The target was the sporulation-specific cell division protein SsgB from Kitasatospora.

Its sequence was: MPGFTALDTTARLPYSSHPHLPVRAQFRFDAELPYGVCLVLGPDGVEDGAVTWYFARELLNDGCYGPAGQGDVRVAPGRRGEIRVTLCSRTDQAVLSLPAADVVAFLHDSYVLVPPGTESDWLDLDAALARITA

The starting design, a 65-residue minibinder, was: EKITYELLGKPKVSEQSQFFSKFLFPLRRTIETKDGETKESTVHLLSTVYKKGNKPEQSFELIDN

The two are predicted to dock like this:
């Protein structure tokens, strides 16, 4: 497995009808796609029941220290010990609360695989261009 | 004629939706004629990352201004 890490965590949805209900969550990082991270919400191993979001690793990192993002994914520090992730769809919005320690640990694990500033070492520009040139 | 591309920096997120993320990579395109004349321009490599099955997948498009 050349470069993959994942971290299981628990989210809360503080503005939902069940604000204390824990929701399983998993962060995933793949060094082959080093600019982004994946957040999976819902039961393990059930694709139909899982909700998957892909967004910039830099956005997740920046959001640990202050509000970041302006699109469908926004990340900010929450109450003490928490990170808030706001996910917007076309019809709805969800605010997740996640343990800050888990987000920081996941980012650290991803930085072990691909340090910040070295992501371009994993981009095979020649291969990408070959796939789109006539 | 010879065409080369050089990555100019880190990408910017151009679009973020629940289904995909789009990253724009700034590239310098250099076109060198047989006479040794060169033309340079800035173009962008658009990477769209989205879920197919259990893994994110990536597609590419060259955006020429």
């Amino acid at each position: 497995m050349p470069g993959f890490t994942a971290l299981d965590t628990t989210a809360r949805l503080p503005y939902s009808s069940h604000p204390h209900l824990p929701v399983r969550a998993q962060f995933r990082f793949d060094a082959e796609l080093p600019y982004g991270v994946c957040l999976v919400l819902g039961p393990d191993g059930v694709e139909d029941g899982a909700v998957t979001w892909y967004f910039a690793r830099e956005l997740l990192n920046d959001g640990c220290y202050g509000p970041a993002g302006q699109g469908d994914v926004r990340v900010a520090p929450g109450r003490r010990g928490e990170i808030r992730v706001t996910l917007c769809s076309r019809t709805d919005q969800a605010v997740l609360s996640l343990p800050a320690a888990d987000v920081v640990a996941f980012l650290h694990d991803s930085y072990v695989l691909v340090p910040p500033g070295t992501e371009s070492d994993w981009l095979d520009l020649d291969a990408a261009l070959a796939r789109i040139t006539a | 004629e010879k065409i080369t591309y050089e990555l100019l920096g880190k990408p910017k997120v151009s679009e973020q939706s629940q289904f995909f993320s789009k990253f724009l990579f700034p590239l310098r395109r250099t076109i060198e004629t047989k006479d040794g004349e060169t033309k340079e321009s800035t173009v962008h490599l658009l990477s769209t990352v989205y879920k197919k099955g259990n893994k994110p997948e990536q597609s590419f498009e060259l955006i020429d201004n």

Every structure and every effect on binding described here was predicted by computer, not measured.

The first variant combined S21Y and K51I. The binder's S21 had rested against target Y54 and hydrogen-bonded to its backbone, while the binder's K51 lay against target T52. Predicted binding was essentially unchanged relative to the starting design, which remained the incumbent, the best design so far. The tyrosine spread across target Y54, F55 and A56, and the isoleucine still met T52. The added surface may have been offset by losing the hydrogen bond and the contact between binder F23 and target A56.

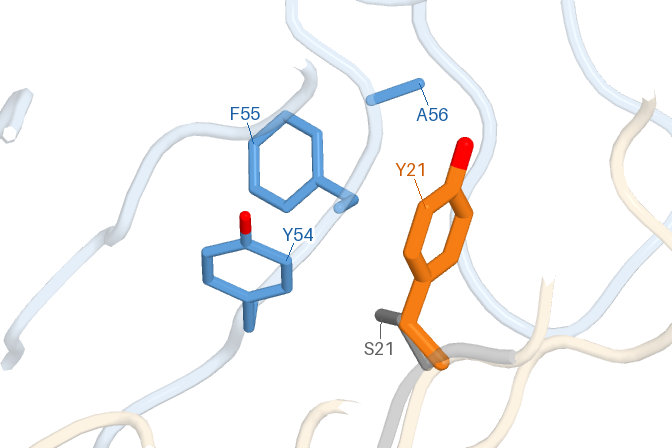
S21Y beside target Y54, F55 and A56, with the old side chain gray, the new one orange and target residues blue. Dashes in these pictures mark polar contacts in a single prediction; the description keeps to bonds found in a majority of the models.

Next came Y5W and F25K, replacing a tyrosine that touched target L129 and a phenylalanine that touched Y35 and L123. The predicted effect on binding was a loss. This variant could not be placed reliably on the target, so its contacts offered no explanation, although putting a charged lysine into a hydrophobic patch would plausibly be costly.

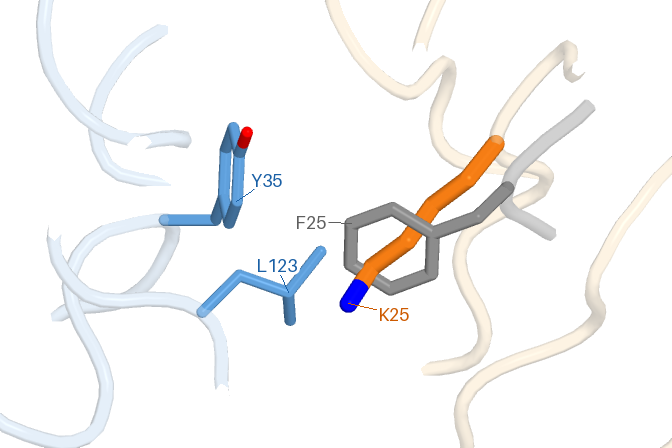
F25K with target Y35 and L123.

K51M and S59D replaced the lysine against target T52 and a serine that only grazed target R131. Following these substitutions, the modelled complex was far more stable, and both were carried forward in a new incumbent. The methionine reached target C38 and Y54 as well as T52, and the aspartate formed a salt bridge with R131. A flexible, uncharged side chain probably fitted that strand surface better, though either substitution could have contributed.

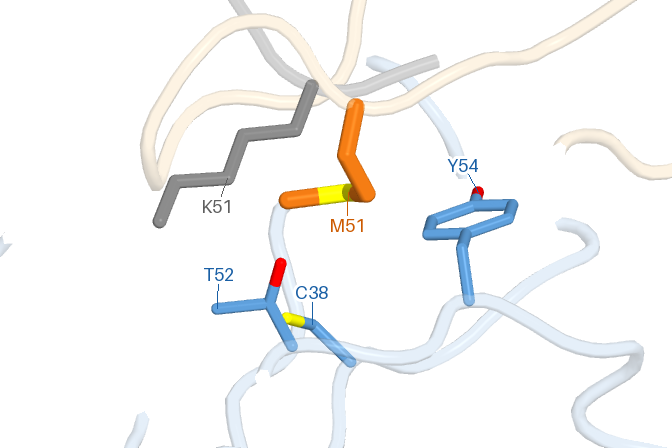
K51M among target C38, T52 and Y54.

Q16D was then paired with the reversal D59S, at the aspartate bridging to target R131. The binder's Q16, on its second strand, had hydrogen-bonded to the backbone of target Y54, leaned on F55 and V73, and paired backbone to backbone with D72. Binding afterwards was predicted to be far weaker. Both new residues merely brushed the target, and binder Q18 lost its contacts with target D72, S89 and R90, suggesting that the disturbance spread into the adjoining loop.

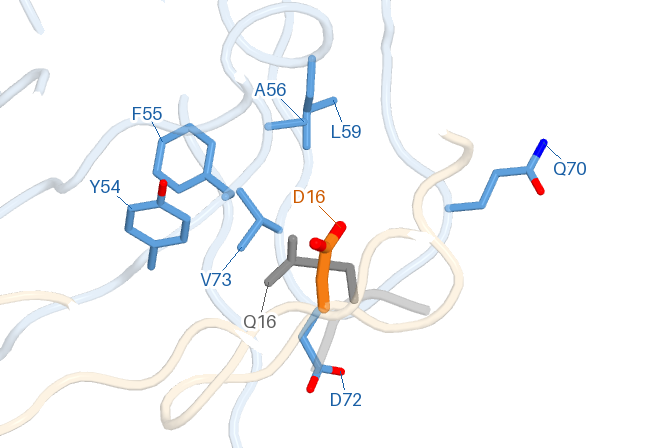
Q16D near target Y54, F55, D72 and V73.

Q16H and M51S changed that same glutamine and the methionine lying across target C38, T52 and Y54. Computed binding weakened greatly relative to the incumbent. The histidine kept the backbone pairing with target D72 but lacked the hydrogen bond to Y54. The serine made its own bond to that backbone yet no longer reached target C38, and apparently could not make up for what was lost.

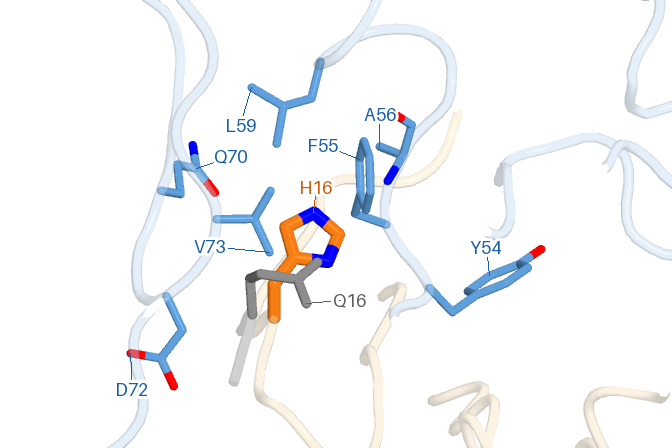
Q16H with target Y54, F55, A56, D72 and V73.

Q16S and V49I altered two binder residues that met target Y54, one through a hydrogen bond and the other through nonpolar contact. The prediction for binding was a large loss. The isoleucine still touched Y54 and the serine still bonded to its backbone, but the contacts with target F55, D72 and V73 disappeared. The hydrogen bond alone, it seemed, was not enough.

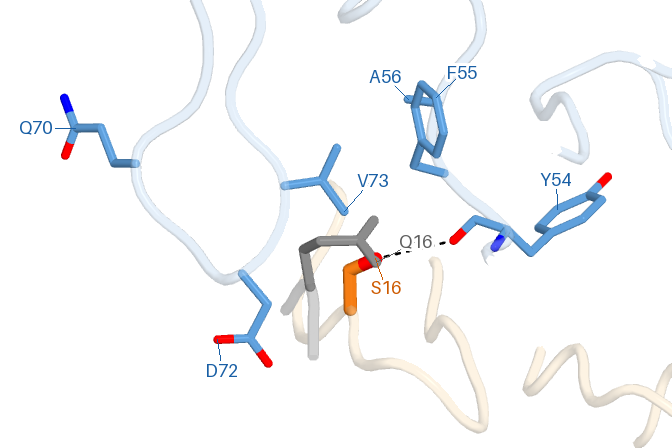
Q16S beside target Y54, F55, D72 and V73.

Y5F removed the hydroxyl from the ring against target L129, while Q16V put a branched, nonpolar residue in place of the glutamine bonded to target Y54. Following this pair, the complex was predicted to be less stable. The phenylalanine kept its contact, and the valine held on to target D72 and V73 but lost Y54 and F55. Valine has no side-chain hydrogen-bond donor and little reach, which made it the likelier cause.

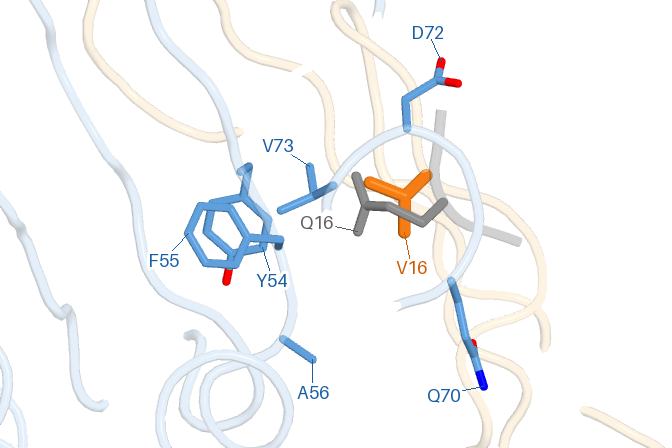
Q16V near target Y54, F55, D72 and V73.

The next variant joined Q16D, at the same glutamine, with L62I, at a leucine on the fringe of target L129 and I132. Modelled binding after these substitutions was far weaker. The isoleucine settled against both helix residues, while the aspartate retained target F55 and D72 but lost Y54 and V73. A carboxylate cannot donate a hydrogen bond as an amide does, and that probably outweighed the extra packing.

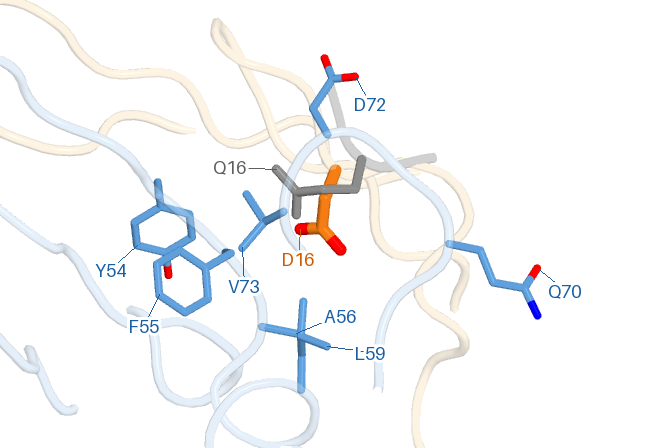
Q16D among target Y54, F55, D72 and V73.

F19A removed a ring lying against target R90, and L45F enlarged a leucine that scarcely reached target L125, A128 and I132. Predicted binding weakened relative to the incumbent. The new phenylalanine engaged all three and L129, but the alanine made no lasting contact. Hydrogen bonds from binder Q18 to target R90 and from binder Q58 to target R131 also vanished, so the added bulk may have come at its neighbours' expense.

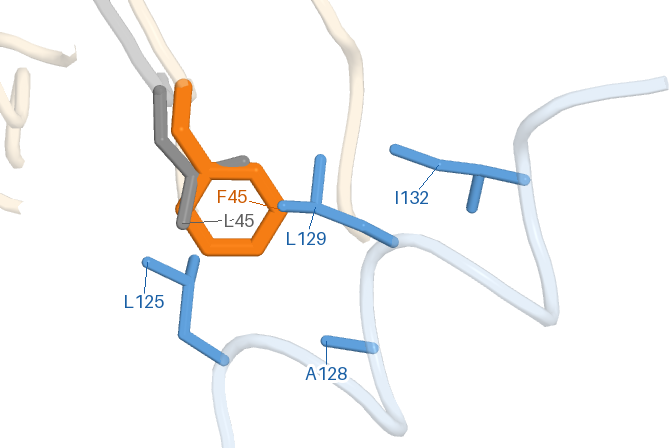
L45F with target L125, A128, L129 and I132.

L45E and V49L changed that same leucine near the target helix and the valine against target Y54. The computed outcome was a large loss of binding. No dependable bound arrangement emerged, so the reason remained uncertain. A negative charge facing the helix's hydrophobic side chains would be expected to pay heavily for shedding water.

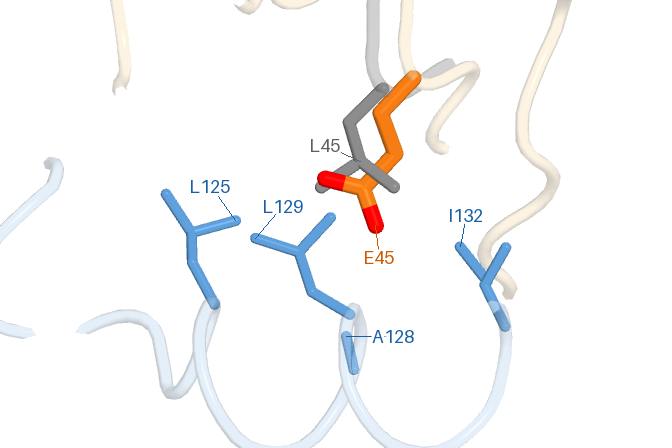
L45E with target L125, A128, L129 and I132.

L7K replaced a leucine skimming target S120, L123 and L125, and Q16N shortened the glutamine bonded to target Y54 by one carbon. Following these substitutions, the modelled complex was much less stable. The lysine bonded to the backbones of target S120 and L123 and lay along L125. The asparagine kept most of glutamine's contacts but bonded to target A56 instead of Y54. The contacts did not readily explain so large a drop, though the amide's exact reach may have mattered.

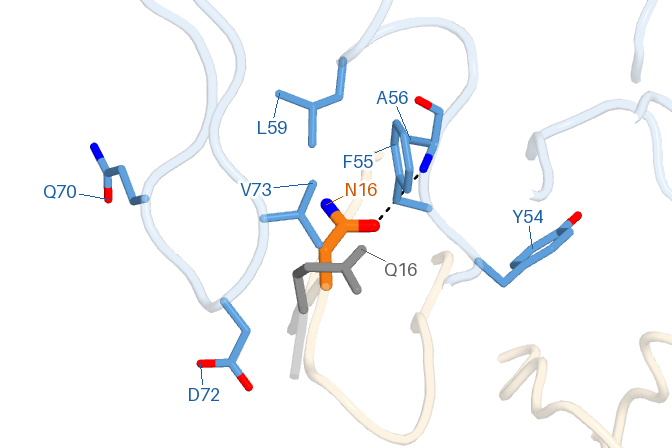
Q16N beside target Y54, F55, A56, D72 and V73.

S17E and F19Y altered a serine at the edge of target W53 and D72 and the phenylalanine on target R90. Binding afterwards was computed to be far weaker. The glutamate stayed peripheral, the tyrosine found no steady partner, and binder Q18 let go of target D72, S89 and R90. Repulsion between the glutamate and D72 may have shifted the loop.

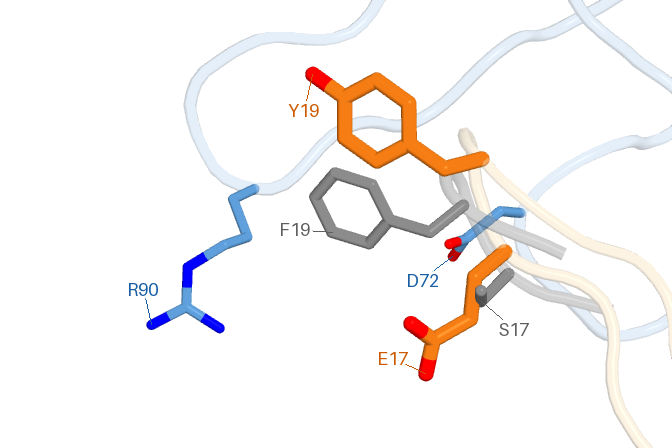
S17E and F19Y near target D72 and R90.

Q18K was combined with V49I, at the valine touching target Y54. The binder's Q18 had rested on target W53 and S89 and made hydrogen bonds with D72 and the backbone of R90. Predicted binding weakened sharply relative to the incumbent. The lysine kept only W53, while the isoleucine preserved the valine's contact. The missing bonds, and perhaps a positive charge near target R90, were the likely costs.

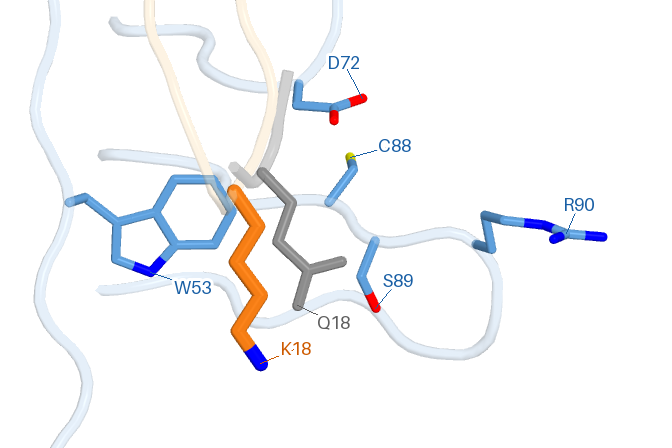
Q18K among target W53, D72, S89 and R90.

Q16D and N54D put acids in place of the glutamine bonded to target Y54 and an asparagine loosely adjoining target R28 and T52. The prediction was a large loss of binding. Binder D16 retained only target F55, and binder D54 just grazed target R28. Aspartate at position 16 had now fared poorly with three different companions, which pointed to it as the shared cause.

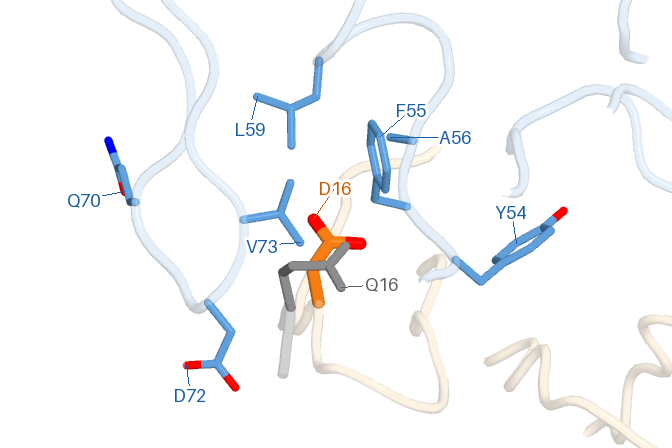
Q16D with target Y54, F55, D72 and V73.

D59G and E61D changed the aspartate paired with target R131 and a glutamate that hardly met target I132. Following them, the modelled complex was about equally stable, and the incumbent stayed. Neither new residue made more than glancing contact. The salt bridge therefore looked dispensable, suggesting, without isolating it, that K51M had supplied much of the earlier gain.

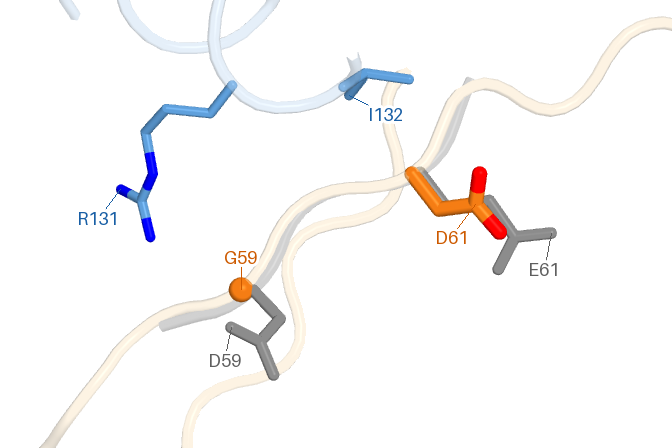
D59G and E61D beside target R131 and I132.

S17K and F19E replaced the serine bordering target W53 and D72 and the phenylalanine against target R90. Predicted binding after this pair was stronger, and both substitutions passed into the new incumbent. The glutamate formed a salt bridge with R90, although binder Q18 lost its bond to that residue's backbone. The lysine remained peripheral. Both charges plausibly complemented the target, positive near D72 and negative near R90, but their contributions could not be separated.

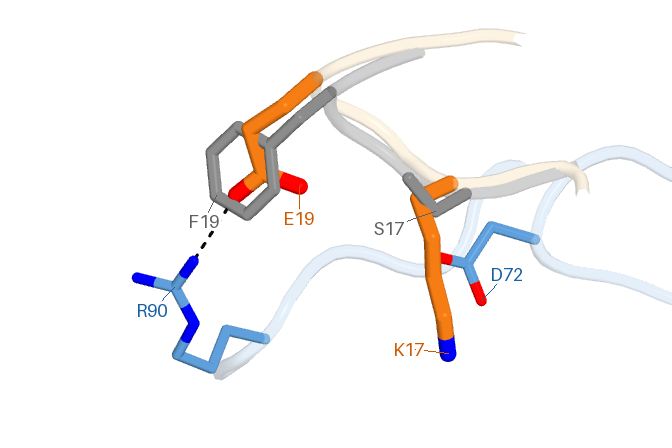
S17K and F19E with target D72 and R90.

K17S restored the serine near target W53 and D72, while S21A removed the hydroxyl bonded to the backbone of target Y54. Computed binding weakened relative to the incumbent. The serine made only faint contact, as the lysine had, and the alanine scarcely reached Y54. Losing the hydrogen bond, the positive charge or both could have accounted for the result.

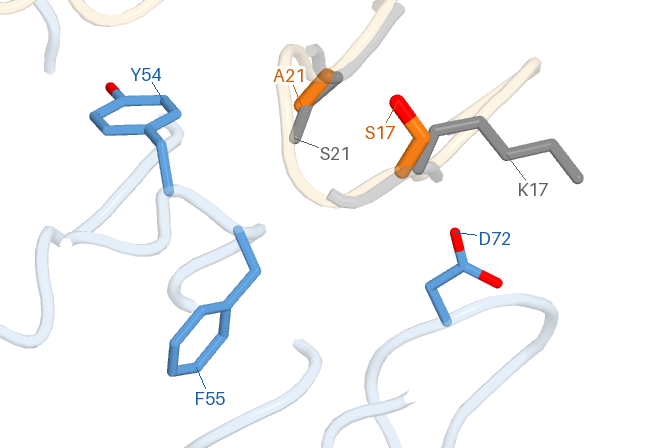
K17S and S21A near target Y54, F55 and D72.

K17Y and V49A changed the lysine at the margin of target W53 and D72 and the valine on target Y54. The predicted effect on binding was a large loss. The tyrosine made little contact, while the alanine touched target L33 and Y54. Binder Q18 exchanged target D72 and S89 for a backbone bond with Y54, and binder M51 slipped off target T52, suggesting that the interface had shifted to a poorer fit.

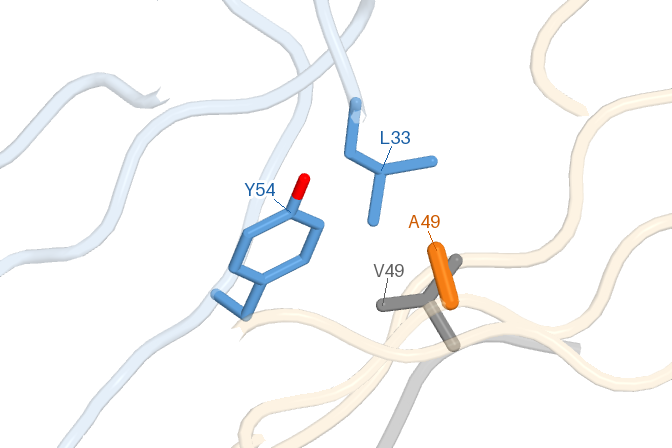
V49A beside target L33 and Y54.

The best design overall thus carried S17K, F19E, K51M and S59D. It was predicted to bind far better than the starting design, with a confidently modelled interface.

Its sequence was: EKITYELLGKPKVSEQKQEFSKFLFPLRRTIETKDGETKESTVHLLSTVYMKGNKPEQDFELIDN

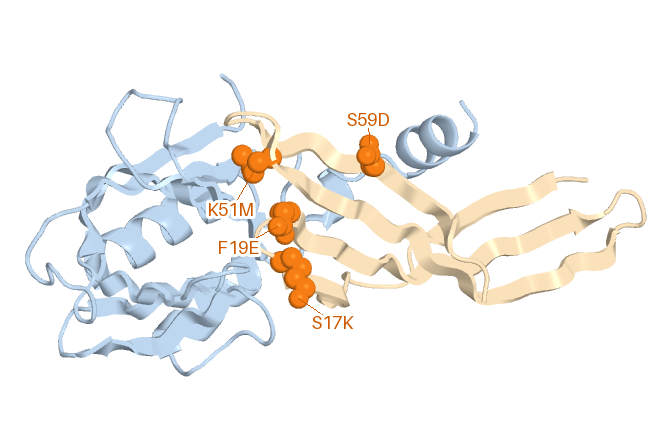
The whole final complex, with the target pale blue, the binder pale orange and the side chains that differ from the start as orange spheres.

So what did SsgB want from a binder? Above all, the predictions favored glutamine at binder position 16, long enough to bond to the backbone of target Y54 while lying against F55 and V73. Every variant that replaced it fared worse, though always with a second substitution. Nearby, they favored glutamine at 18, a hydrogen-bonding serine at 21, and lysine at 17 together with glutamate at 19, opposite target D72 and R90. At 51 they favored methionine, spanning target C38, T52 and Y54, whereas the acid at 59 appeared optional.

The rest of the modelled interface was largely hydrophobic. Binder F23, F25, V49 and P56 covered target L33, Y35, Y54 and L123, and binder Y5, L27, F60 and L62 lined the target helix from L125 to I132, though several of these positions were never varied. The predictions argued against charges at 25 or 45, acids at 16 or 17, lysine at 18 and resizing the valine at 49, each judged only within a pair. They also favored preserving the contacts of binder Q16 and Q18 over adding packing along the helix.